Mutating a minibinder against a phage gp6-like head-tail connector protein

The target was a phage gp6-like head-tail connector protein from Bacilli.

Target sequence: MNLNEELLPSVKGTLGVTWTHRDKDILEMIDEGIAFLESRASPLYFSFDDKNNVARSSRKLLKEYCRYAWAGTAAYFENDYRSDILNLQITAASFERSRPK

Starting binder sequence: MKSDKEVKKEGKKIIKAAKELLEILLKDENEDARKKAVANFLEKAGIDDKKDIKSLVKRLKKNAEDSDDEDSKIFGKFAEEIEKEFLD

Structure prediction before any mutation:
């Protein structure tokens, strides 16, 4: 199972969606959300197998990005979540700092 | 209008400033060094509004509370220093 398919049930839960006929559209939104976040903070982790603060923050922001995209308001996400994106960047910095050389 | 390359470069600068601040907080350097590092980070992040600073502090405190790892204590110190210098 690829990462986007792993995340799909969680994102669908956030969107309140139980049907499957638009799953491909939601998978595309997940891909867009990952690319958006990785352009601003890298490296990021999104898998539920990743047991660190970066992964928890990344998944939270991804779900909110998808909620905005689902409503057709993705253009407002960055400004509305500026502080959360900064928090993600700080979290990524802390994780990168603690990694073995 | 910003390209993907420019966005990534700006993100790397913010992360570098955050790493420098975290290093200073962990070494327990003098108060002037901490204040300068916080100011540098806020400048690189483009934060100059008290509302945005309050929002960042709130998110850092919540992140610190939601984490069990050693790095969560650092987020608490980060939030505490910003609050002390720029909100009190």
């Amino acid at each position: 199972m690829n990462l986007n398919e792993e995340l799909l049930p969680s994102v669908k839960g956030t969107l309140g969606v139980t049907w499957t006929h638009r799953d491909k559209d939601i998978l595309e939104m997940i891909d867009e959300g990952i690319a958006f976040l990785e352009s601003r903070a890298s490296p990021l982790y999104f898998s539920f197998d990743d047991k660190n603060n970066v992964a928890r923050s990344s998944r939270k922001l991804l779900k909110e990005y998808c909620r905005y995209a689902w409503a057709g308001t993705a253009a407002y996400f960055e400004n509305d979540y500026r502080s959360d994106i900064l928090n993600l960047q700080i979290t990524a910095a802390s994780f990168e700092r603690s990694r073995p050389k | 209008m910003k390209s993907d390359k420019e966005v990534k470069k700006e993100g790397k600068k913010i992360i570098k400033a955050a790493k420098e601040l975290l290093e200073i907080l962990l070494k327990d350097e003098n108060e002037d060094a901490r204040k300068k590092a916080v100011a540098n980070f806020l400048e690189k992040a483009g934060i100059d509004d008290k509302k945005d600073i309050k929002s960042l502090v709130k998110r850092l405190k919540k992140n610190a509370e939601d984490s069990d790892d050693e790095d969560s204590k650092i987020f608490g110190k980060f939030a505490e220093e910003i609050e002390k210098e720029f909100l009190d």

Every structure here was predicted, and every binding outcome was computed from those structures rather than measured.

Round 1. K19S shortened a lysine in the binder's first helix that lay against target A93 and formed a salt bridge with target E96. With this mutation, predicted binding improved. The serine only grazed target A93 and R97, while binder L22 replaced binder L26 against R97. The salt bridge was evidently dispensable, and a small side chain may have let the helices settle together more comfortably. K19S was kept, and this design became the reference, the best so far and the basis for further mutation.

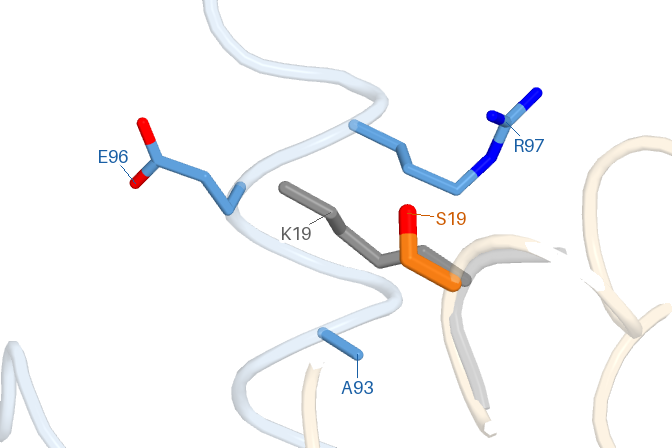
K19S beside target A93, E96 and R97, with the old side chain in gray, the new one in orange and target residues in blue. Dashes in these pictures mark polar contacts in a single prediction; only those that persist from model to model count as bonds in the text.

Round 2. K8S replaced a lysine earlier in the first helix, where it rested on target S39. Applied to this binder, it was predicted to be highly detrimental to binding. The serine hydrogen-bonded to the backbone of S39, and binder L26 returned to target R97, but binder V7, I15 and L22 lost their respective contacts with target S39, A93 and R97. The new hydrogen bonding probably could not repay the disturbed packing along the helix. The reference stayed as it was.

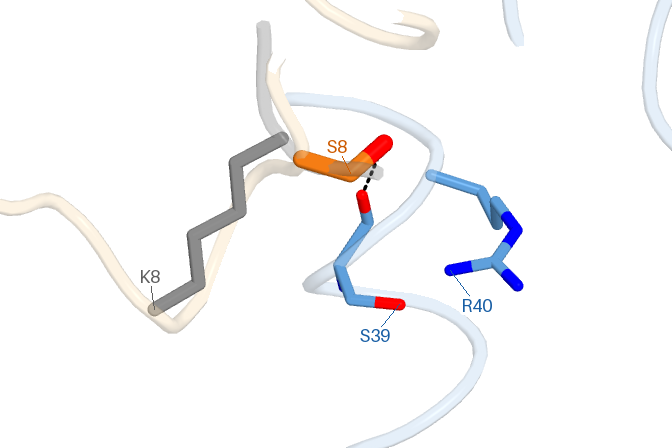
K8S with target S39 and R40.

Round 3. L22Q put a polar amide in place of a first-helix leucine that touched target A93, S94 and R97. This variant was modelled as a weaker binder than the reference. The glutamine still met A93 and S94 and hydrogen-bonded to the backbone of target I90, but no longer reached R97. Burying an amide means stripping away its water, which may have cost more than the bond returned. Leucine was retained.

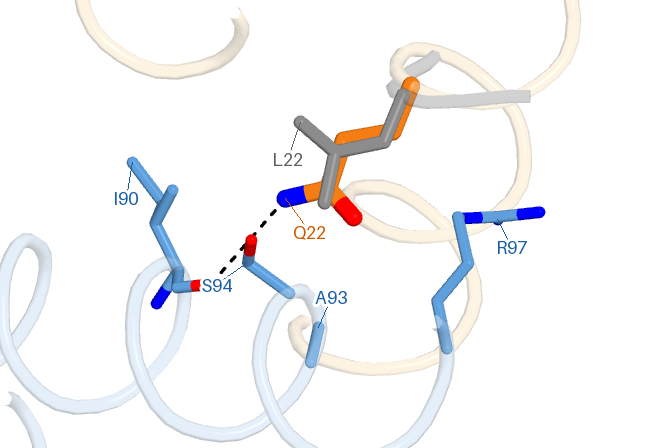
L22Q among target I90, A93, S94 and R97.

Round 4. S19N enlarged the first-helix serine that lightly brushed target A93 and R97. Predicted binding suffered badly, and the binder could no longer be placed on the target with confidence. That left no reliable contacts to explain the result. Bulk alone seemed an unlikely cause, since the longer lysine had been accommodated here, though asparagine's poor fit to helices may have contributed. The mutation was dropped.

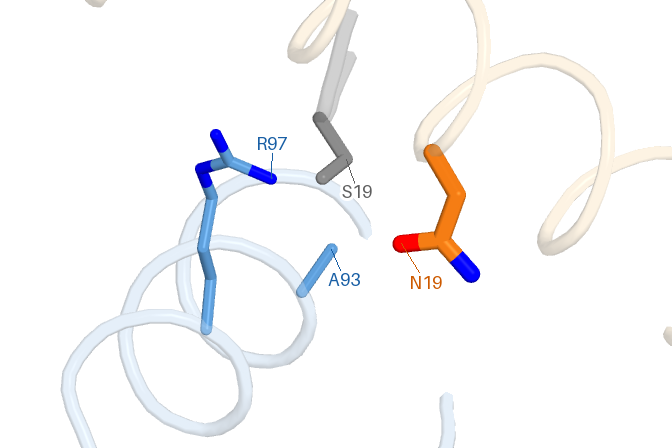
S19N near target A93 and R97.

Round 5. R59M removed the charge from a third-helix position where arginine lay along target D84 and N87 and made a salt bridge with D84. The mutation was predicted to be detrimental to binding. Methionine preserved the packing and extended it to target S83, but could not pair with the aspartate. This suggested that charge complementarity mattered more here than extra nonpolar contact, and R59 remained in the reference.

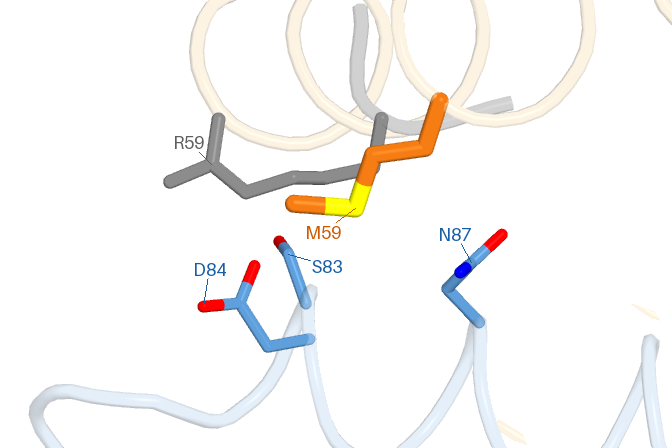
R59M with target S83, D84 and N87.

Round 6. N63Q added a methylene group to a third-helix asparagine that hydrogen-bonded to target T91. The variant was computed to be a stronger binder than the reference. Glutamine held on to T91 and also hydrogen-bonded to target N87, although the salt bridge between binder D52 and target R82 disappeared. The longer reach probably let the amide span neighbouring turns of the target helix. N63Q joined K19S in the reference.

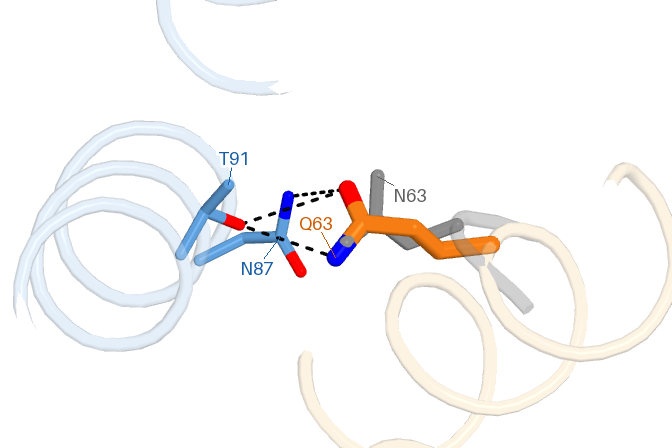
N63Q facing target N87 and T91.

Round 7. S55D introduced a negative charge at a third-helix serine that hydrogen-bonded to target S83. Predicted binding was essentially unaffected. The aspartate made only glancing contact with S83, while binder D52 recovered its salt bridge with target R82. The loss and gain may have cancelled, or neither interaction may have counted for much. The reference kept its serine.

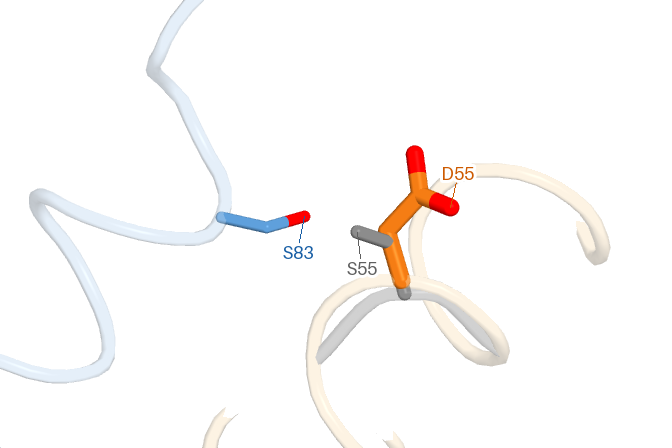
S55D next to target S83.

Round 8. V7M exchanged a compact, branched valine in the first helix, seated against target S39 and R40, for a long, flexible side chain. In this binder, the mutation was predicted to harm binding. Methionine touched R40 alone, and binder K8 traded its packing against target S39 for a hydrogen bond between the backbones. Valine's shape seemed to suit this patch better, so hydrophobicity alone was probably not enough. V7M was set aside.

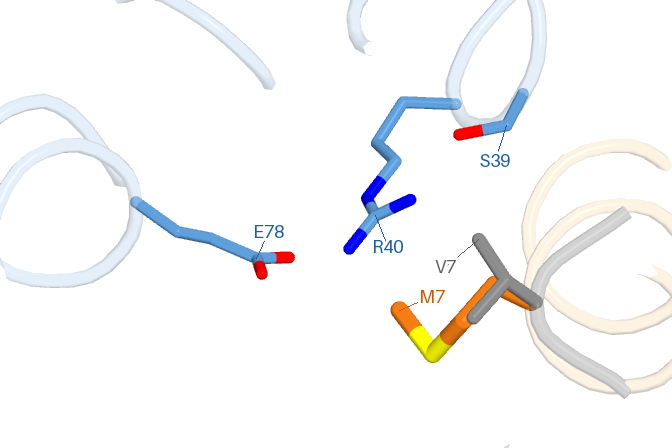
V7M with target S39, R40 and E78.

Round 9. I15Y placed an aromatic ring in the middle of the first helix, where isoleucine nestled among target A41, Q89 and A93. The variant was predicted to be a far weaker binder than the reference, and no dependable bound arrangement emerged. Because the isoleucine sat between separate stretches of the target chain, there may have been too little room for a rigid ring with a polar tip. Isoleucine stayed.

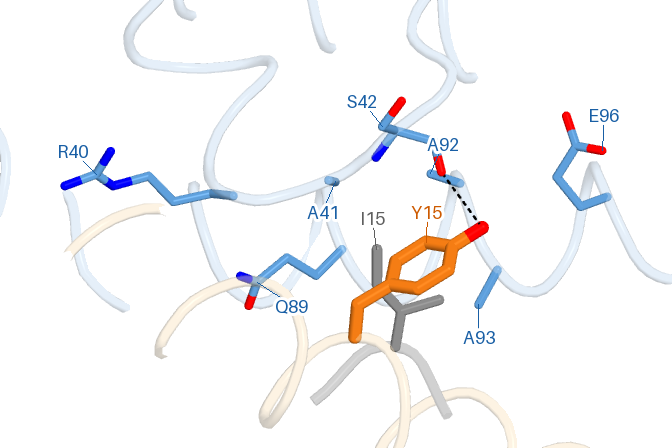
I15Y amid target residues including A41, Q89, A92 and A93.

Round 10. K8S was tried again, now on the reference carrying N63Q, where the first-helix lysine still leaned on target S39. Predicted binding suffered, though less severely than in round 2. The serine again bonded to the S39 backbone. Binder V7 shifted from target S39 to A41 and S42, binder I14 picked up target L86, and binder I15 lost target A93. Both attempts thus disturbed V7 and I15, which suggested that the lysine helped keep this helix seated. The mutation was again discarded.

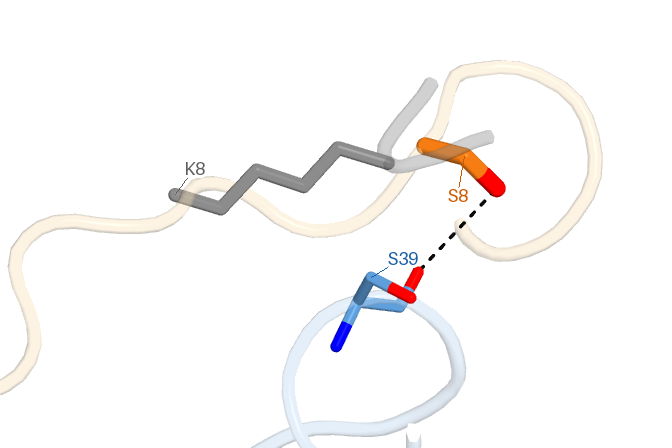
K8S beside target S39.

Round 11. I47S put a small polar residue in the loop between the binder's second and third helices, where isoleucine pressed against target L86. It was predicted to be very damaging to binding, and the binder's position on the target became uncertain. Serine could hardly cover a leucine as isoleucine had, so the likely cause was lost hydrophobic contact, perhaps along with a looser loop. The reference was unchanged.

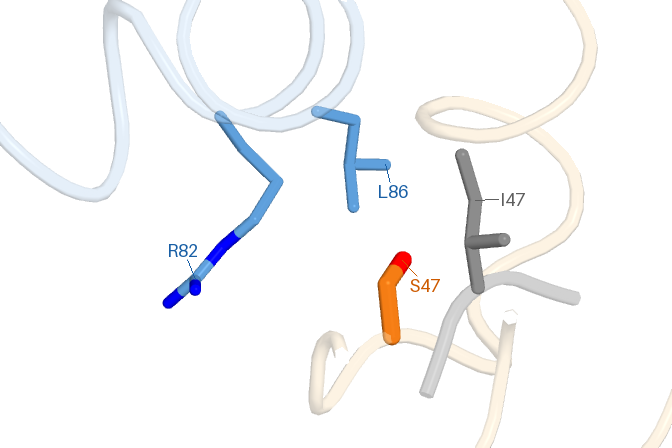
I47S with target R82 and L86.

Round 12. S19E brought a longer, acidic side chain to the first-helix site where serine skimmed target A93 and R97. This variant was modelled as binding more weakly than the reference. Glutamate made fuller contact with A93, but its charge may have been unwelcome near target E96. Serine had now fared better than lysine, asparagine and glutamate, consistent with a preference for a small residue, although size did not explain why asparagine did so poorly. S19 was retained.

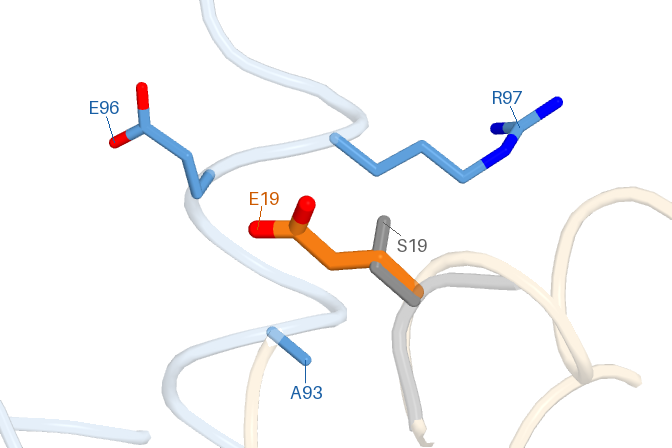
S19E near target A93, E96 and R97.

Round 13. G46S added a side chain to a binder loop glycine whose backbone hydrogen-bonded to target R82. Computed binding was about the same. The backbone bond survived and binder D52 regained its salt bridge with R82, while binder A45 lost contact with target L86. An interaction made through the main chain can tolerate a change of side chain, which probably applied here. The mutation was not carried forward.

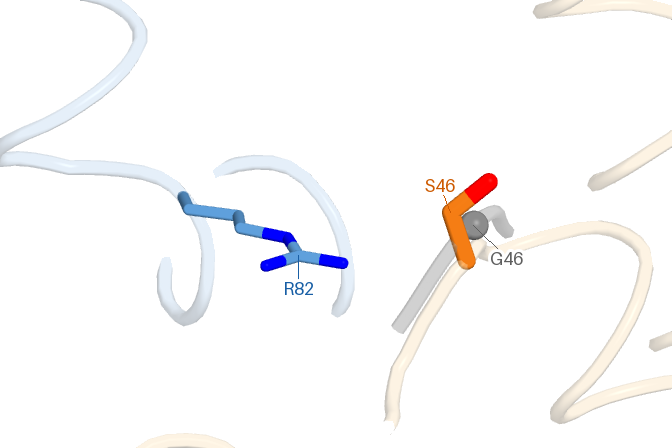
G46S next to target R82.

Round 14. F41T replaced a second-helix phenylalanine, whose ring met target I90, with a smaller and more polar residue. The mutation was predicted to be strongly detrimental to binding, and it yielded no trustworthy model of the complex. Threonine probably left a gap in the hydrophobic surface around I90, and may also have weakened the packing between the binder's own helices. Phenylalanine remained.

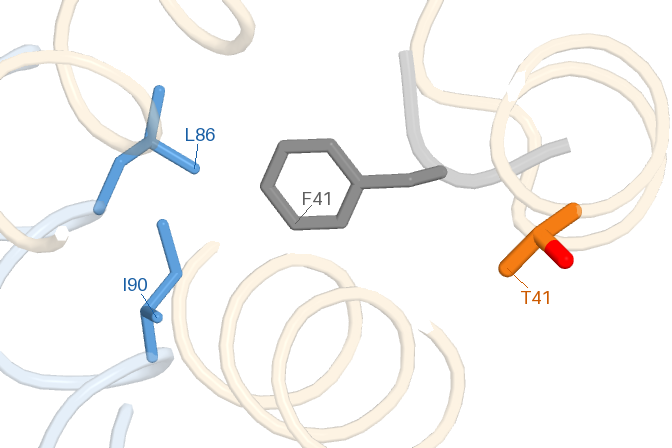
F41T, with the variant laid onto the earlier design's pose, beside target L86 and I90.

Round 15. D52E lengthened an acidic residue in the third helix whose backbone hydrogen-bonded to target S83. The variant was expected to be a weaker binder than the reference. Yet glutamate kept that bond, lay against target R82 and formed a salt bridge with it. The contacts did not explain the decline, a reminder that an added ion pair need not improve a design. Aspartate was kept.

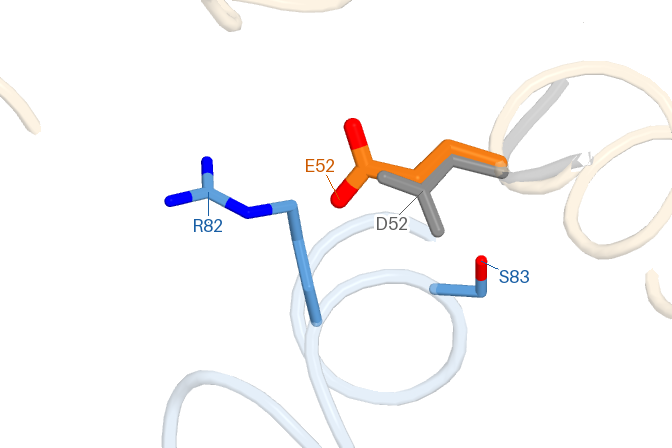
D52E with target R82 and S83.

Round 16. F75A cut a fourth-helix phenylalanine, which spread across target I90, T91 and S94, back to a methyl group. Predicted binding fell sharply, and the binder had no well-defined placement on the target. Alanine could not span the same surface, so the ring was probably a main hydrophobic anchor, much like binder F41. The reference retained F75.

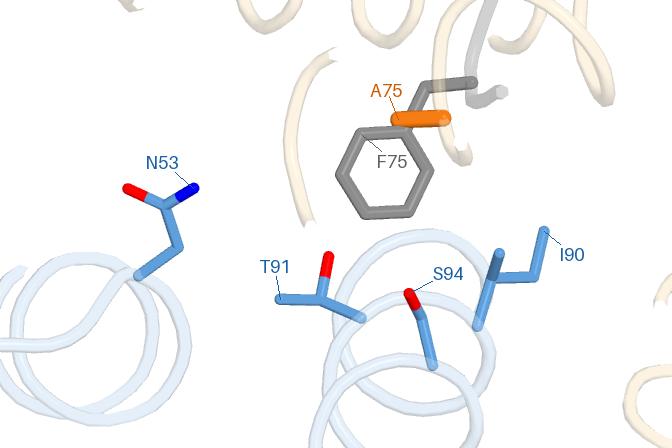
F75A among target N53, I90, T91 and S94.

Round 17. L22W installed a bulky indole at the first-helix leucine, which in this reference contacted target A93 and S94. Applied to this binder, it was predicted to be severely harmful to binding. Tryptophan touched target I90, A93, S94 and R97 and hydrogen-bonded to the I90 backbone, and binder D52 again paired with target R82. These gains did not account for the outcome, though the ring may have strained the fit. Glutamine had made the same backbone bond and also lost out, pointing to a need for a medium-sized aliphatic residue. Leucine stayed.

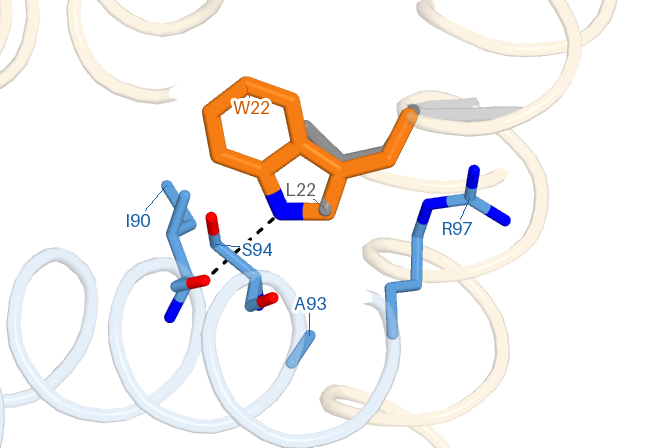
L22W with target I90, A93, S94 and R97.

Round 18. M1S changed the binder's N-terminal methionine, which lay outside the helices and had no consistent contact with the target. The variant was predicted to be a stronger binder than the reference. Serine made no lasting contact either, so the interface offered no direct explanation, and the result gave little basis for a chemical rule. M1S was carried into the reference.

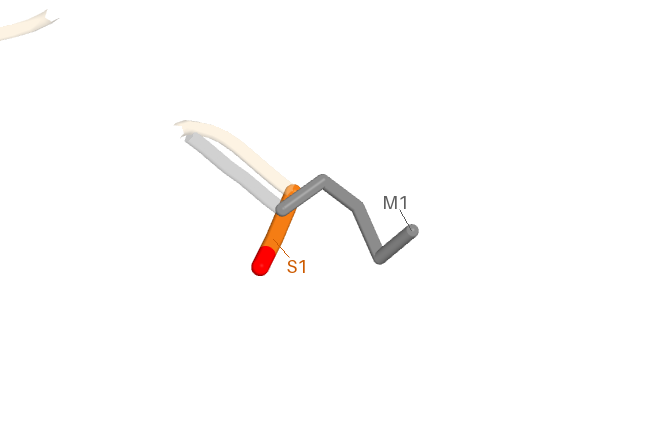
M1S, with no target residue close enough to be drawn.

The best design overall was M1S/K19S/N63Q. It was predicted to bind far better than the starting design, and its interface was modelled with confidence. In that model, binder E23 and D52 formed salt bridges with target R97 and R82, respectively, and binder L56 lay against target L86, N87 and I90.

Final binder sequence: SKSDKEVKKEGKKIIKAASELLEILLKDENEDARKKAVANFLEKAGIDDKKDIKSLVKRLKKQAEDSDDEDSKIFGKFAEEIEKEFLD

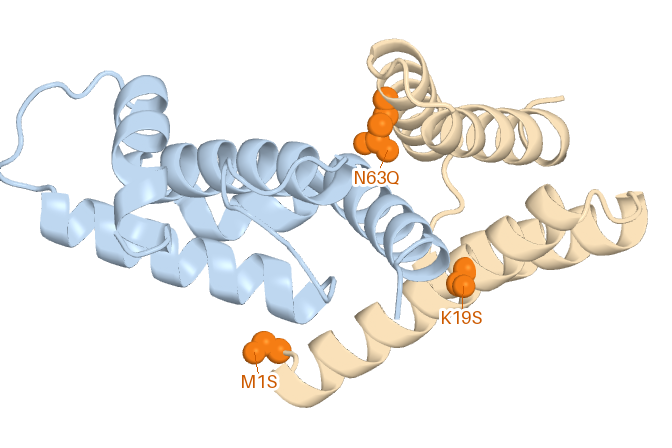
The whole final complex, with the target in pale blue, the binder in pale orange and the side chains of M1S/K19S/N63Q as orange spheres.

Taken together, the predictions favored a binder that covered the target helix bearing L86, I90 and A93 with well-fitted hydrophobic side chains. On the binder, that meant aromatic rings at F41 and F75 against target I90, an aliphatic I47 against target L86, and moderately sized aliphatic residues at I15 and L22 around target A93. Near target S39, they favored keeping the binder's compact V7 and long K8.

Among the binder's polar positions, the predictions preferred a positive charge at 59 opposite target D84, a glutamine at 63 reaching target N87 and T91, and a small serine at 19. Serine was also favored at position 1, for no evident reason, while positions 46 and 55 tolerated the mutations tried. The changes to avoid were shrinking the hydrophobic anchors, putting large rings at 15 or 22, making 22 polar, lengthening 7 or 52, and trading snug packing for an extra hydrogen bond.